The binder covers a surface of 5-formyltetrahydrofolate cyclo-ligase from Trueperella pyogenes that includes a glycine-rich loop, a loop bearing prolines and an arginine, and the charged face of a helix. The binder itself is a helical minibinder of 94 residues. All structures and binding outcomes here are computed predictions, not measurements.

Target sequence: MSISSLSIPDLVDAEVEEAKQLLRAAVREHRKQRSKRKIAELADVWVPTVMDFLGDATLVACYVSTKLEPPTYGVLQALHDAGKRVLLPKLGPGLSRAWGLFEPGTELVEMAPGRPPEPAGDSYENTILSDVEAMIIPALAISREGARLGQGGGWYDRALKQVNPDAPVGAMIYPEEFLEVRIPQDEMDVSVPYAILPTAIMPTDIAKKSHPQLS

Starting binder: MSAAERFADDFWRRLDALDDERRIRAFAVVDDLIDFNGDLDEETVRARAAEDDADPDVVLGSYRLWMDVEPPRSFGRRYRRLRRAYRRRRRALA

Structure prediction before any mutation:
Amino acid sequence: MSISSLSIPDLVDAEVEEAKQLLRAAVREHRKQRSKRKIAELADVWVPTVMDFLGDATLVACYVSTKLEPPTYGVLQALHDAGKRVLLPKLGPGLSRAWGLFEPGTELVEMAPGRPPEPAGDSYENTILSDVEAMIIPALAISREGARLGQGGGWYDRALKQVNPDAPVGAMIYPEEFLEVRIPQDEMDVSVPYAILPTAIMPTDIAKKSHPQLS
Amino acid sequence: MSAAERFADDFWRRLDALDDERRIRAFAVVDDLIDFNGDLDEETVRARAAEDDADPDVVLGSYRLWMDVEPPRSFGRRYRRLRRAYRRRRRALA
């Protein structure tokens, strides 16, 4: 594979929101350089890494990846084949996001134009996340300190506040998206303990503070 | 006037014509499109806005301004500040 390195824009003098938008643009543009074939290859590579992260967990939360996101279709198939119960994003009332349960026998359905498929059946509010044993989330980038750069809609920042505090949370990112530079945060942004690269689980400072042996 | 400037001026005019409830709804739809969808074409964005009873032009304009790599800097700052204000209003109502 021969794609360019991720170029970090000059963030000097940028306000928090502008700095985040500059970083988002850089990551999105870099992701467009990755071929469909390479994404499919990495999807297979990610499976054992994510399954190792999840360990013995039986109720987990995950996401259904879009075209250029770190792909979850292999992970979702592996979780399903292992008999795991997987909470996936589902649209709730009034455009609120909820969760649907994906388990053996459950169908994933495209409920509206432009959405990833979601589980058919009942929807659960974010409070269900207090019961998950581990959670996999998307991100554009993660810093060493644990700052998460999302797409900017705010859904996961709200959801993460309700996750079982004992459950490990890992963001799937491409290797170059684990940043040495600081990602600015505002009051609504939530930091995360792990970045899940295709072949490595990287603890952030959040995880290291909770588990000093990871330093 | 450039095409980008005409687009921006049209966006502000349409946004200014909405009341606060309609603005909050439009930004809520944009938030959902940003977080849970890949690159979307104009037709799909408009259809989704209409399905959620939101102004299609404002939703499309906002989506493009958020997803664009190079918006005019002063316009982008005004847009981001305003969008944040309406997102805070929505959270307070929820």
């Amino acid at each position: 594979m021969s794609i360019s390195s991720l170029s970090i824009p000059d963030l000097v003098d940028a306000e928090v929101e502008e700095a985040k938008q500059l970083l988002r643009a850089a990551v999105r543009e870099h992701r467009k350089q990755r071929s469909k074939r390479k994404i499919a290859e990495l999807a297979d590579v990610w499976v054992p890494t994510v399954m190792d992260f999840l360990g013995d967990a039986t109720l987990v939360a995950c996401y259904v990846s879009t075209k250029l996101e770190p792909p979850t279709y292999g992970v979702l198939q592996a979780l399903h084949d292992a008999g795991k119960r997987v909470l996936l994003p589902k649209l709730g009332p009034g455009l609120s996001r909820a969760w649907g349960l994906f388990e053996p026998g459950t169908e994933l359905v495209e409920m509206a134009p432009g959405r990833p498929p979601e589980p058919a059946g009942d929807s659960y509010e974010n409070t269900i996340l207090s019961d998950v044993e581990a959670m996999i989330i998307p991100a554009l980038a993660i810093s060493r300190e644990g700052a998460r750069l999302g797409q900017g809609g705010g859904w996961y920042d709200r959801a993460l506040k309700q996750v079982n505090p004992d459950a490990p949370v890992g963001a799937m990112i491409y290797p170059e998206e684990f940043l040495e530079v600081r990602i600015p945060q505002d009051e609504m942004d939530v930091s995360v303990p792990y970045a899940i690269l295709p072949t490595a689980i990287m603890p952030t400072d959040i995880a290291k503070k909770s588990h000093p042996q990871l330093s | 006037m450039s095409a980008a400037e005409r687009f921006a001026d049209d966006f502000w005019r349409r946004l200014d014509a909405l009341d606060d409830e309609r603005r909050i709804r439009a930004f809520a739809v944009v938030d959902d499109l940003i977080d849970f969808n890949g690159d979307l074409d104009e037709e799909t964005v408009r259809a989704r806005a209409a399905e959620d009873d939101a102004d299609p032009d404002v939703v499309l304009g906002s989506y493009r301004l958020w997803m664009d790599v190079e918006p005019p800097r002063s316009f982008g700052r005004r847009y981001r500040r305003l969008r944040r204000a309406y997102r805070r209003r929505r959270r307070a109502l929820a």

Each step makes one or more swaps in the running best, initially the starting binder. Swaps carry forward only when the step improves on it.

When V29D, I34G and V69W are introduced, the predicted complex is far weaker. Beforehand, binder V29 rests on target L95, I34 on target G152 and G153, and V69 on target A25. The variant cannot be placed reliably, so its contacts are unknown. Lost hydrophobic packing or added bulk could be responsible, but no swap can be singled out.

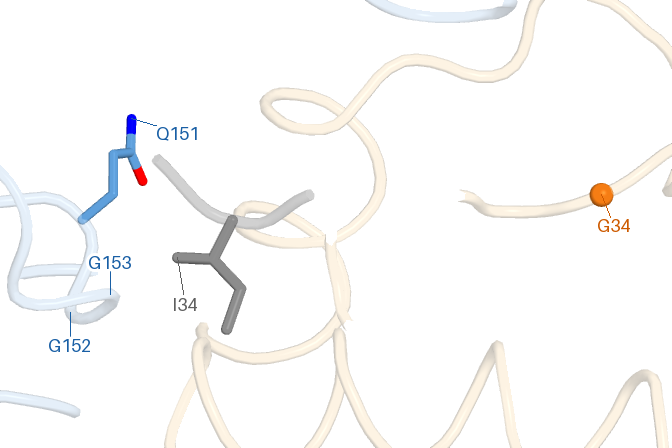
I34G, overlaid on the earlier pose beside target Q151, G152 and G153, with the old side chain gray, the new one orange and target residues blue. Here and below, any dashes link polar atoms that lie close in one sampled model; a bond that most other predictions lack is treated as absent in the text.

The E51H variant should bind more tightly than the running best, according to the prediction. In binder helix 3, E51 only grazes target A112 and P113. Histidine packs against both and hydrogen-bonds to the backbone of target M111, suggesting that a polar ring suits this loop better than a carboxylate. E51H is kept.

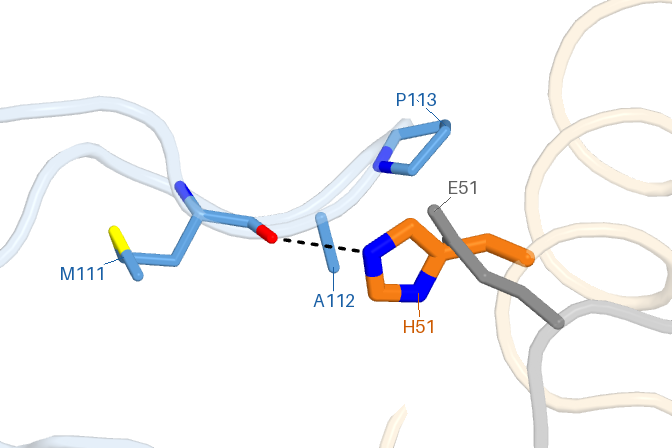
E51H beside target M111, A112 and P113.

When you put R91D into helix 5, predicted affinity holds about level. Binder R91 sits near the like-charged target R158, while aspartate makes no lasting contact. Relieving that repulsion seems to count for little, and R91 stays.

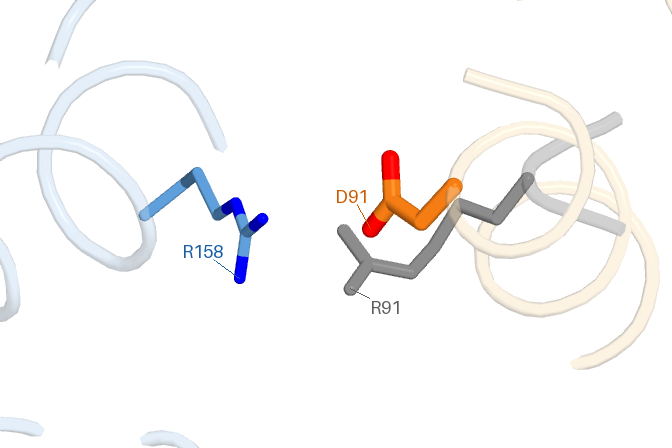
R91D beside target R158.

One would expect the variant with N37G, A50R and A94Q to bind more tightly than the running best. Binder loop residue N37 packs against target T66 and hydrogen-bonds to the target G114 backbone, whereas glycine only brushes them. Binder positions 50 and 94 have no stable target contact before or after. Elsewhere, binder D35 loses a salt bridge to target R97, so the contacts do not explain the gain. All three swaps carry forward.

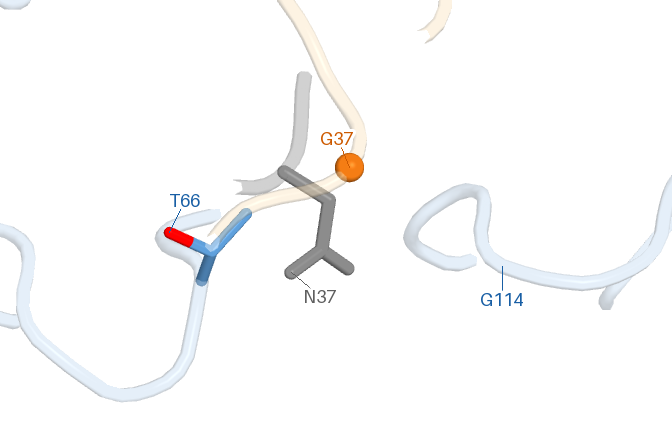
N37G beside target T66 and G114.

With M67N, predicted binding is roughly preserved. In binder helix 4, methionine lies against target R28, which the shorter asparagine hardly reaches. New packing of binder T44 on target P113 and binder W66 on target R24 may compensate. M67 stays.

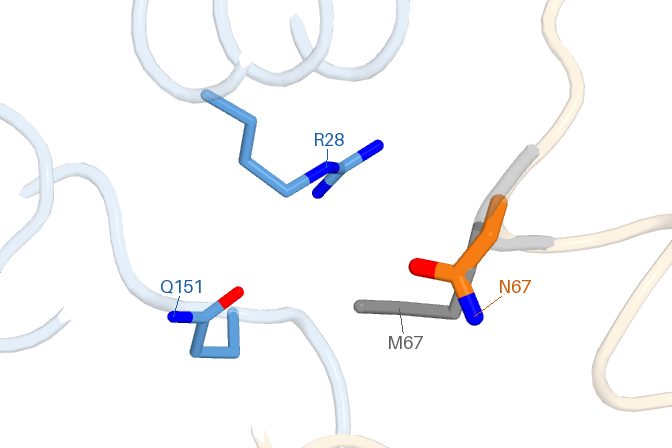
M67N beside target R28 and Q151.

When E43D, R48L and W66S are introduced, the modelled complex is about as tight as before. Binder position 43 has no settled contact either way. Leucine at 48 trades packing on target A112 and P113 for G114 and R115, and removes a positive charge near the latter. Serine at 66 gives up tryptophan's packing on target Q21 and G152, but its backbone hydrogen-bonds to target Q21 and R28. Gains and losses may cancel, and none of the swaps is kept.

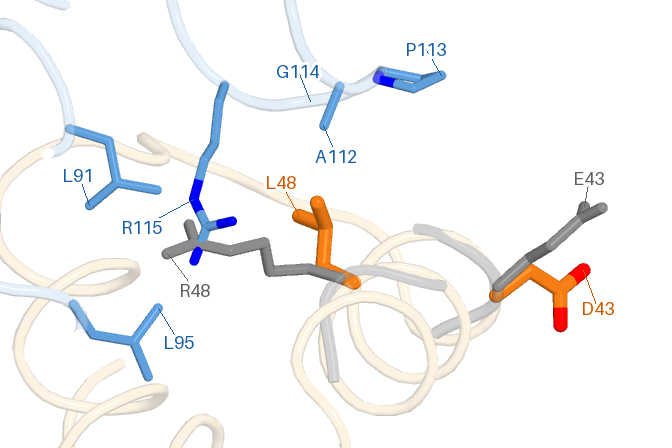
R48L and E43D, with target residues including A112, P113, G114 and R115.

The R80I variant is predicted to bind about as well as the running best. In binder helix 5, R80 skims target E17, E18 and Q21, while isoleucine packs against E17. Binder R77 also gains a salt bridge to target E18, without evident net benefit. R80 stays.

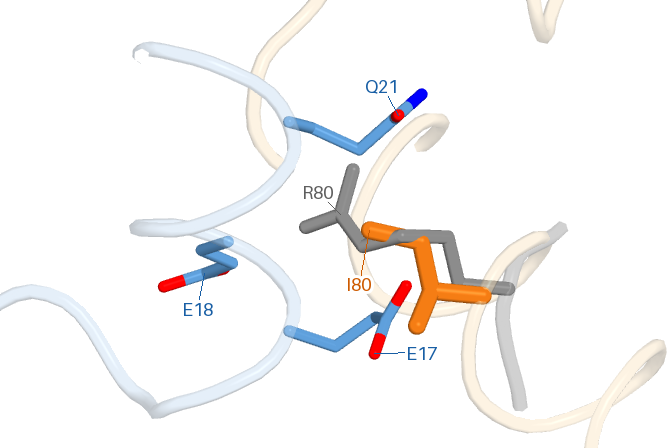
R80I beside target E17, E18 and Q21.

When you put F36Y and R48W into the binder, predicted affinity falls sharply. F36, in helix 2, nestles among target P89, R115, P116 and W155. Tyrosine exchanges P89 and W155 for target L91 and R97, while tryptophan at 48 leaves target A112 and P113 for L91 and R115. The binder shifts, and its D32 loses a salt bridge to target R115. The larger side chains may crowd this region, though their effects cannot be separated. Both are dropped.

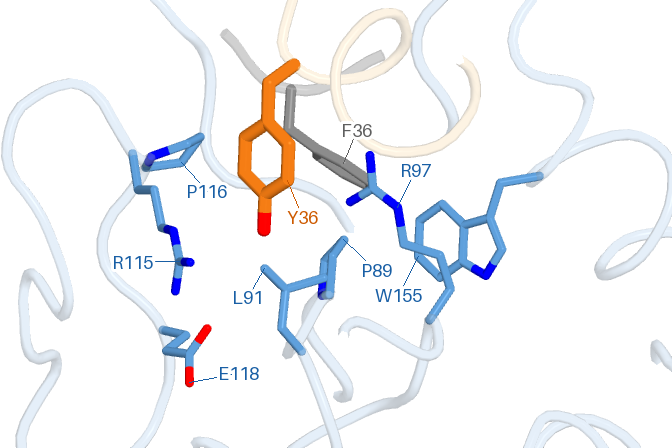
F36Y among target residues including P89, L91, R97, R115, P116 and W155.

One would expect the G38P variant to bind about as tightly as the running best. Glycine in this binder loop has only glancing contact with target T66. Proline packs against target T66 and Q151, and binder R73 settles on target E18. The extra contact brings no clear advantage, so the step is not adopted.

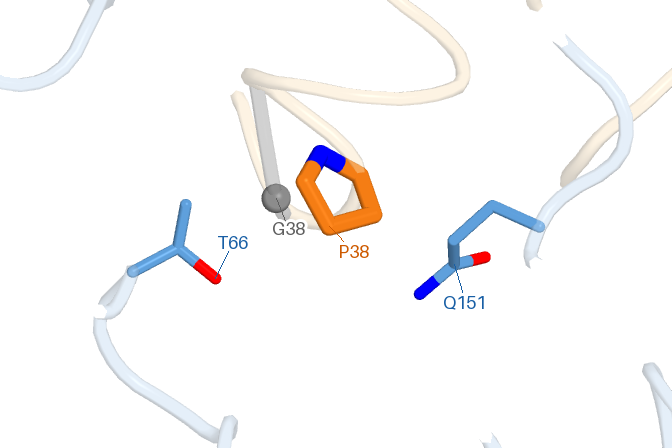
G38P beside target T66 and Q151.

With M67Q, computed binding is essentially preserved. Like asparagine, glutamine loses most of the contact with target R28, while binder T44 and W66 gain the same packing as they do with M67N. Methionine appears dispensable, but stays because neither amide improves on it.

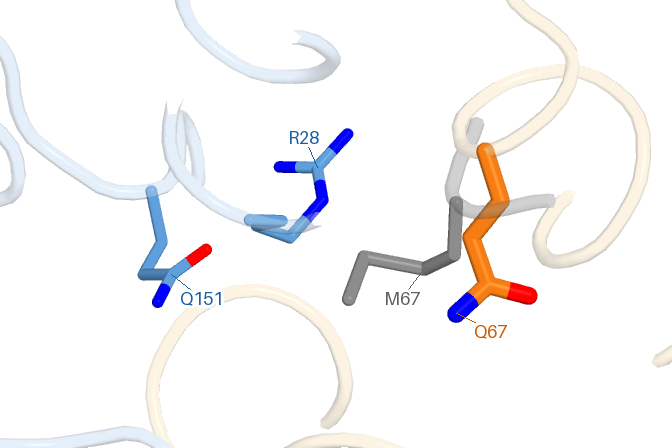
M67Q beside target R28 and Q151.

When R87Q is introduced in helix 5, the predicted strength of the complex is little different. Arginine hydrogen-bonds to the backbone of target G153 and lies near target R158. Glutamine sheds the charge and bonds to target G152 instead, so a neutral donor seems to serve equally well. R87 stays.

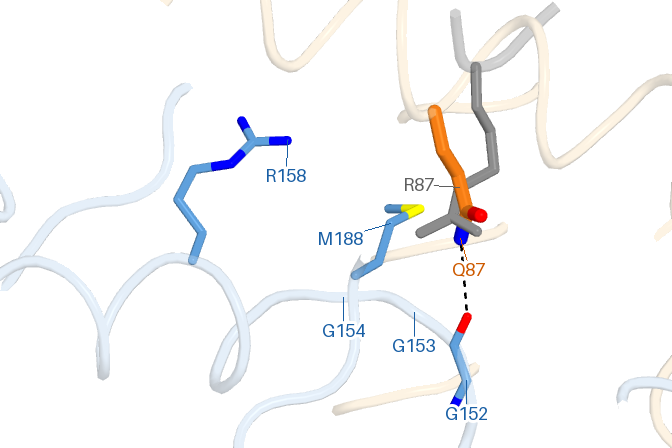
R87Q, with target residues including G152, G153 and R158.

The variant with A47Q, R48E and R90S is predicted to bind far less tightly than the running best. Glutamate at 48 gains a salt bridge to target R115, but gives up packing on target A112 and P113. Glutamine at 47 loses alanine's contact with P113, and serine at 90 loses arginine's hydrogen bond to the target L95 backbone. Binder D32 also loses its bridge to R115, so the new charge pair may merely displace an existing one. No single swap can be blamed, and all are dropped.

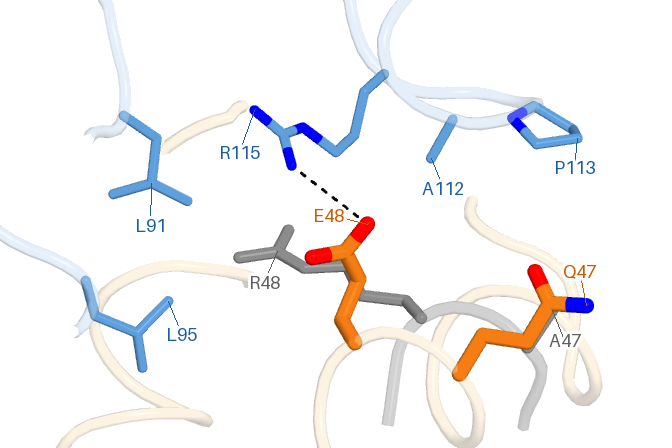
R48E and A47Q, with target residues including A112, P113 and R115.

When you put D35Y and F36D into helix 2, modelled affinity falls. Binder D35 hydrogen-bonds to the backbone of target G153, G154 and W155, a natural role for a carboxylate. Tyrosine loses those bonds and leans on target R97 and W155. Aspartate at 36 contacts target T66 and P116 but loses P89, R115 and W155. The acid and the aromatic ring appear better placed in their original order, which is retained.

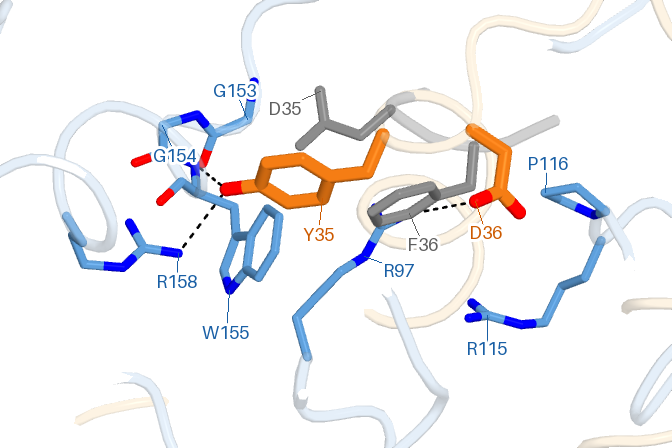
D35Y and F36D, with target residues including R97, P116, G153, G154 and W155.

One would expect the variant with D31S, F36L and R84N to bind more weakly than the running best. Binder position 31 only grazes target G153 either way, and position 84 loses a faint contact with target E17. Leucine at 36 keeps target R115 and P116 but loses P89 and W155. The missing ring is a plausible cause, although it is not tested alone. None of the swaps is kept.

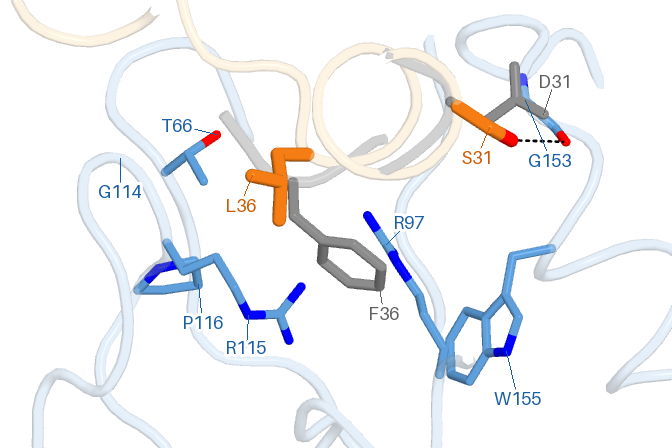
F36L and D31S, with target residues including R115, P116, G153 and W155.

With W12F and G38P, predicted binding is enhanced. Proline again packs against target T66 and Q151, and binder R73 against target E18. Position 12, in binder helix 1, has no persistent target contact with either side chain. Since G38P alone is neutral on the same running best, W12F appears to matter, by itself or together with proline. The contacts do not show why, though an effect on the binder's own packing is possible. Both swaps are kept.

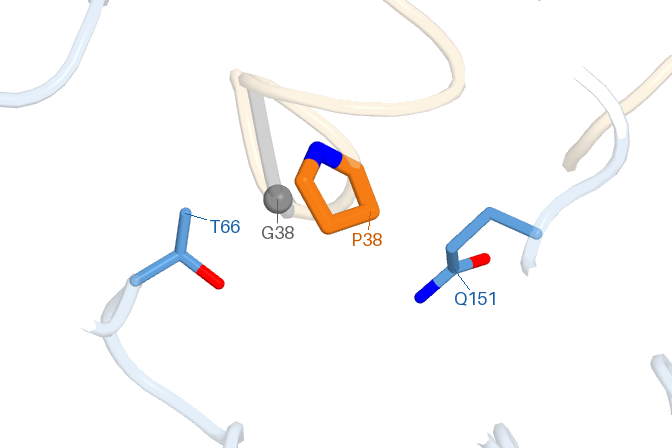
G38P, made together with W12F, beside target T66 and Q151.

The overall best design carries W12F, N37G, G38P, A50R, E51H and A94Q. It is predicted to bind far better than the starting binder, with a confidently modelled interface.

Final binder: MSAAERFADDFFRRLDALDDERRIRAFAVVDDLIDFGPDLDEETVRARARHDDADPDVVLGSYRLWMDVEPPRSFGRRYRRLRRAYRRRRRALQ

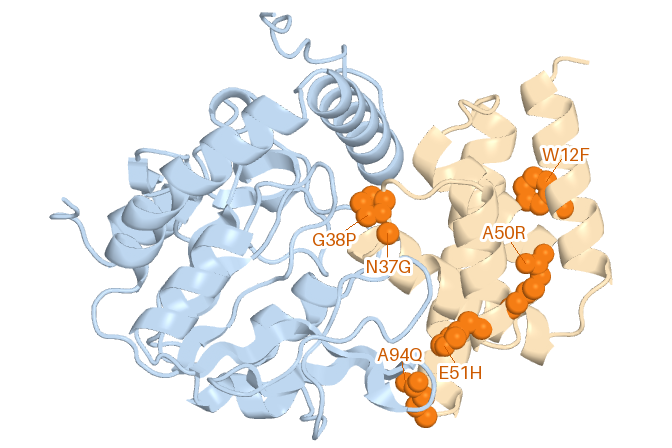
The whole final complex, with the target pale blue, the binder pale orange and side chains that differ from the start as orange spheres.

Against this target, the predictions favor an interface built around binder helix 2. They favor an acid at 32 to pair with target R115, a hydrophobic side chain at 34 against target Q151 to G153, aspartate at 35 for the backbone of target G153 to W155, and phenylalanine at 36 against target P89 and W155. Support for these choices comes from contacts and combined swaps. The one gain isolated to a single swap is histidine at binder 51, which joins binder A47 and R48 on the target's M111 to P113 stretch. Glycine at binder 37, proline at 38 and phenylalanine at 12 are favored in the combinations tried.

Binder positions 67, 80, 87 and 91 tolerate the swaps tested, and removing like charges near target R158 brings no predicted gain. The predictions disfavor combinations that strip hydrophobic side chains from binder 29 and 34, replace binder D35 or F36, or cost both the packing of binder A47 on target P113 and the salt bridge from binder D32 to target R115.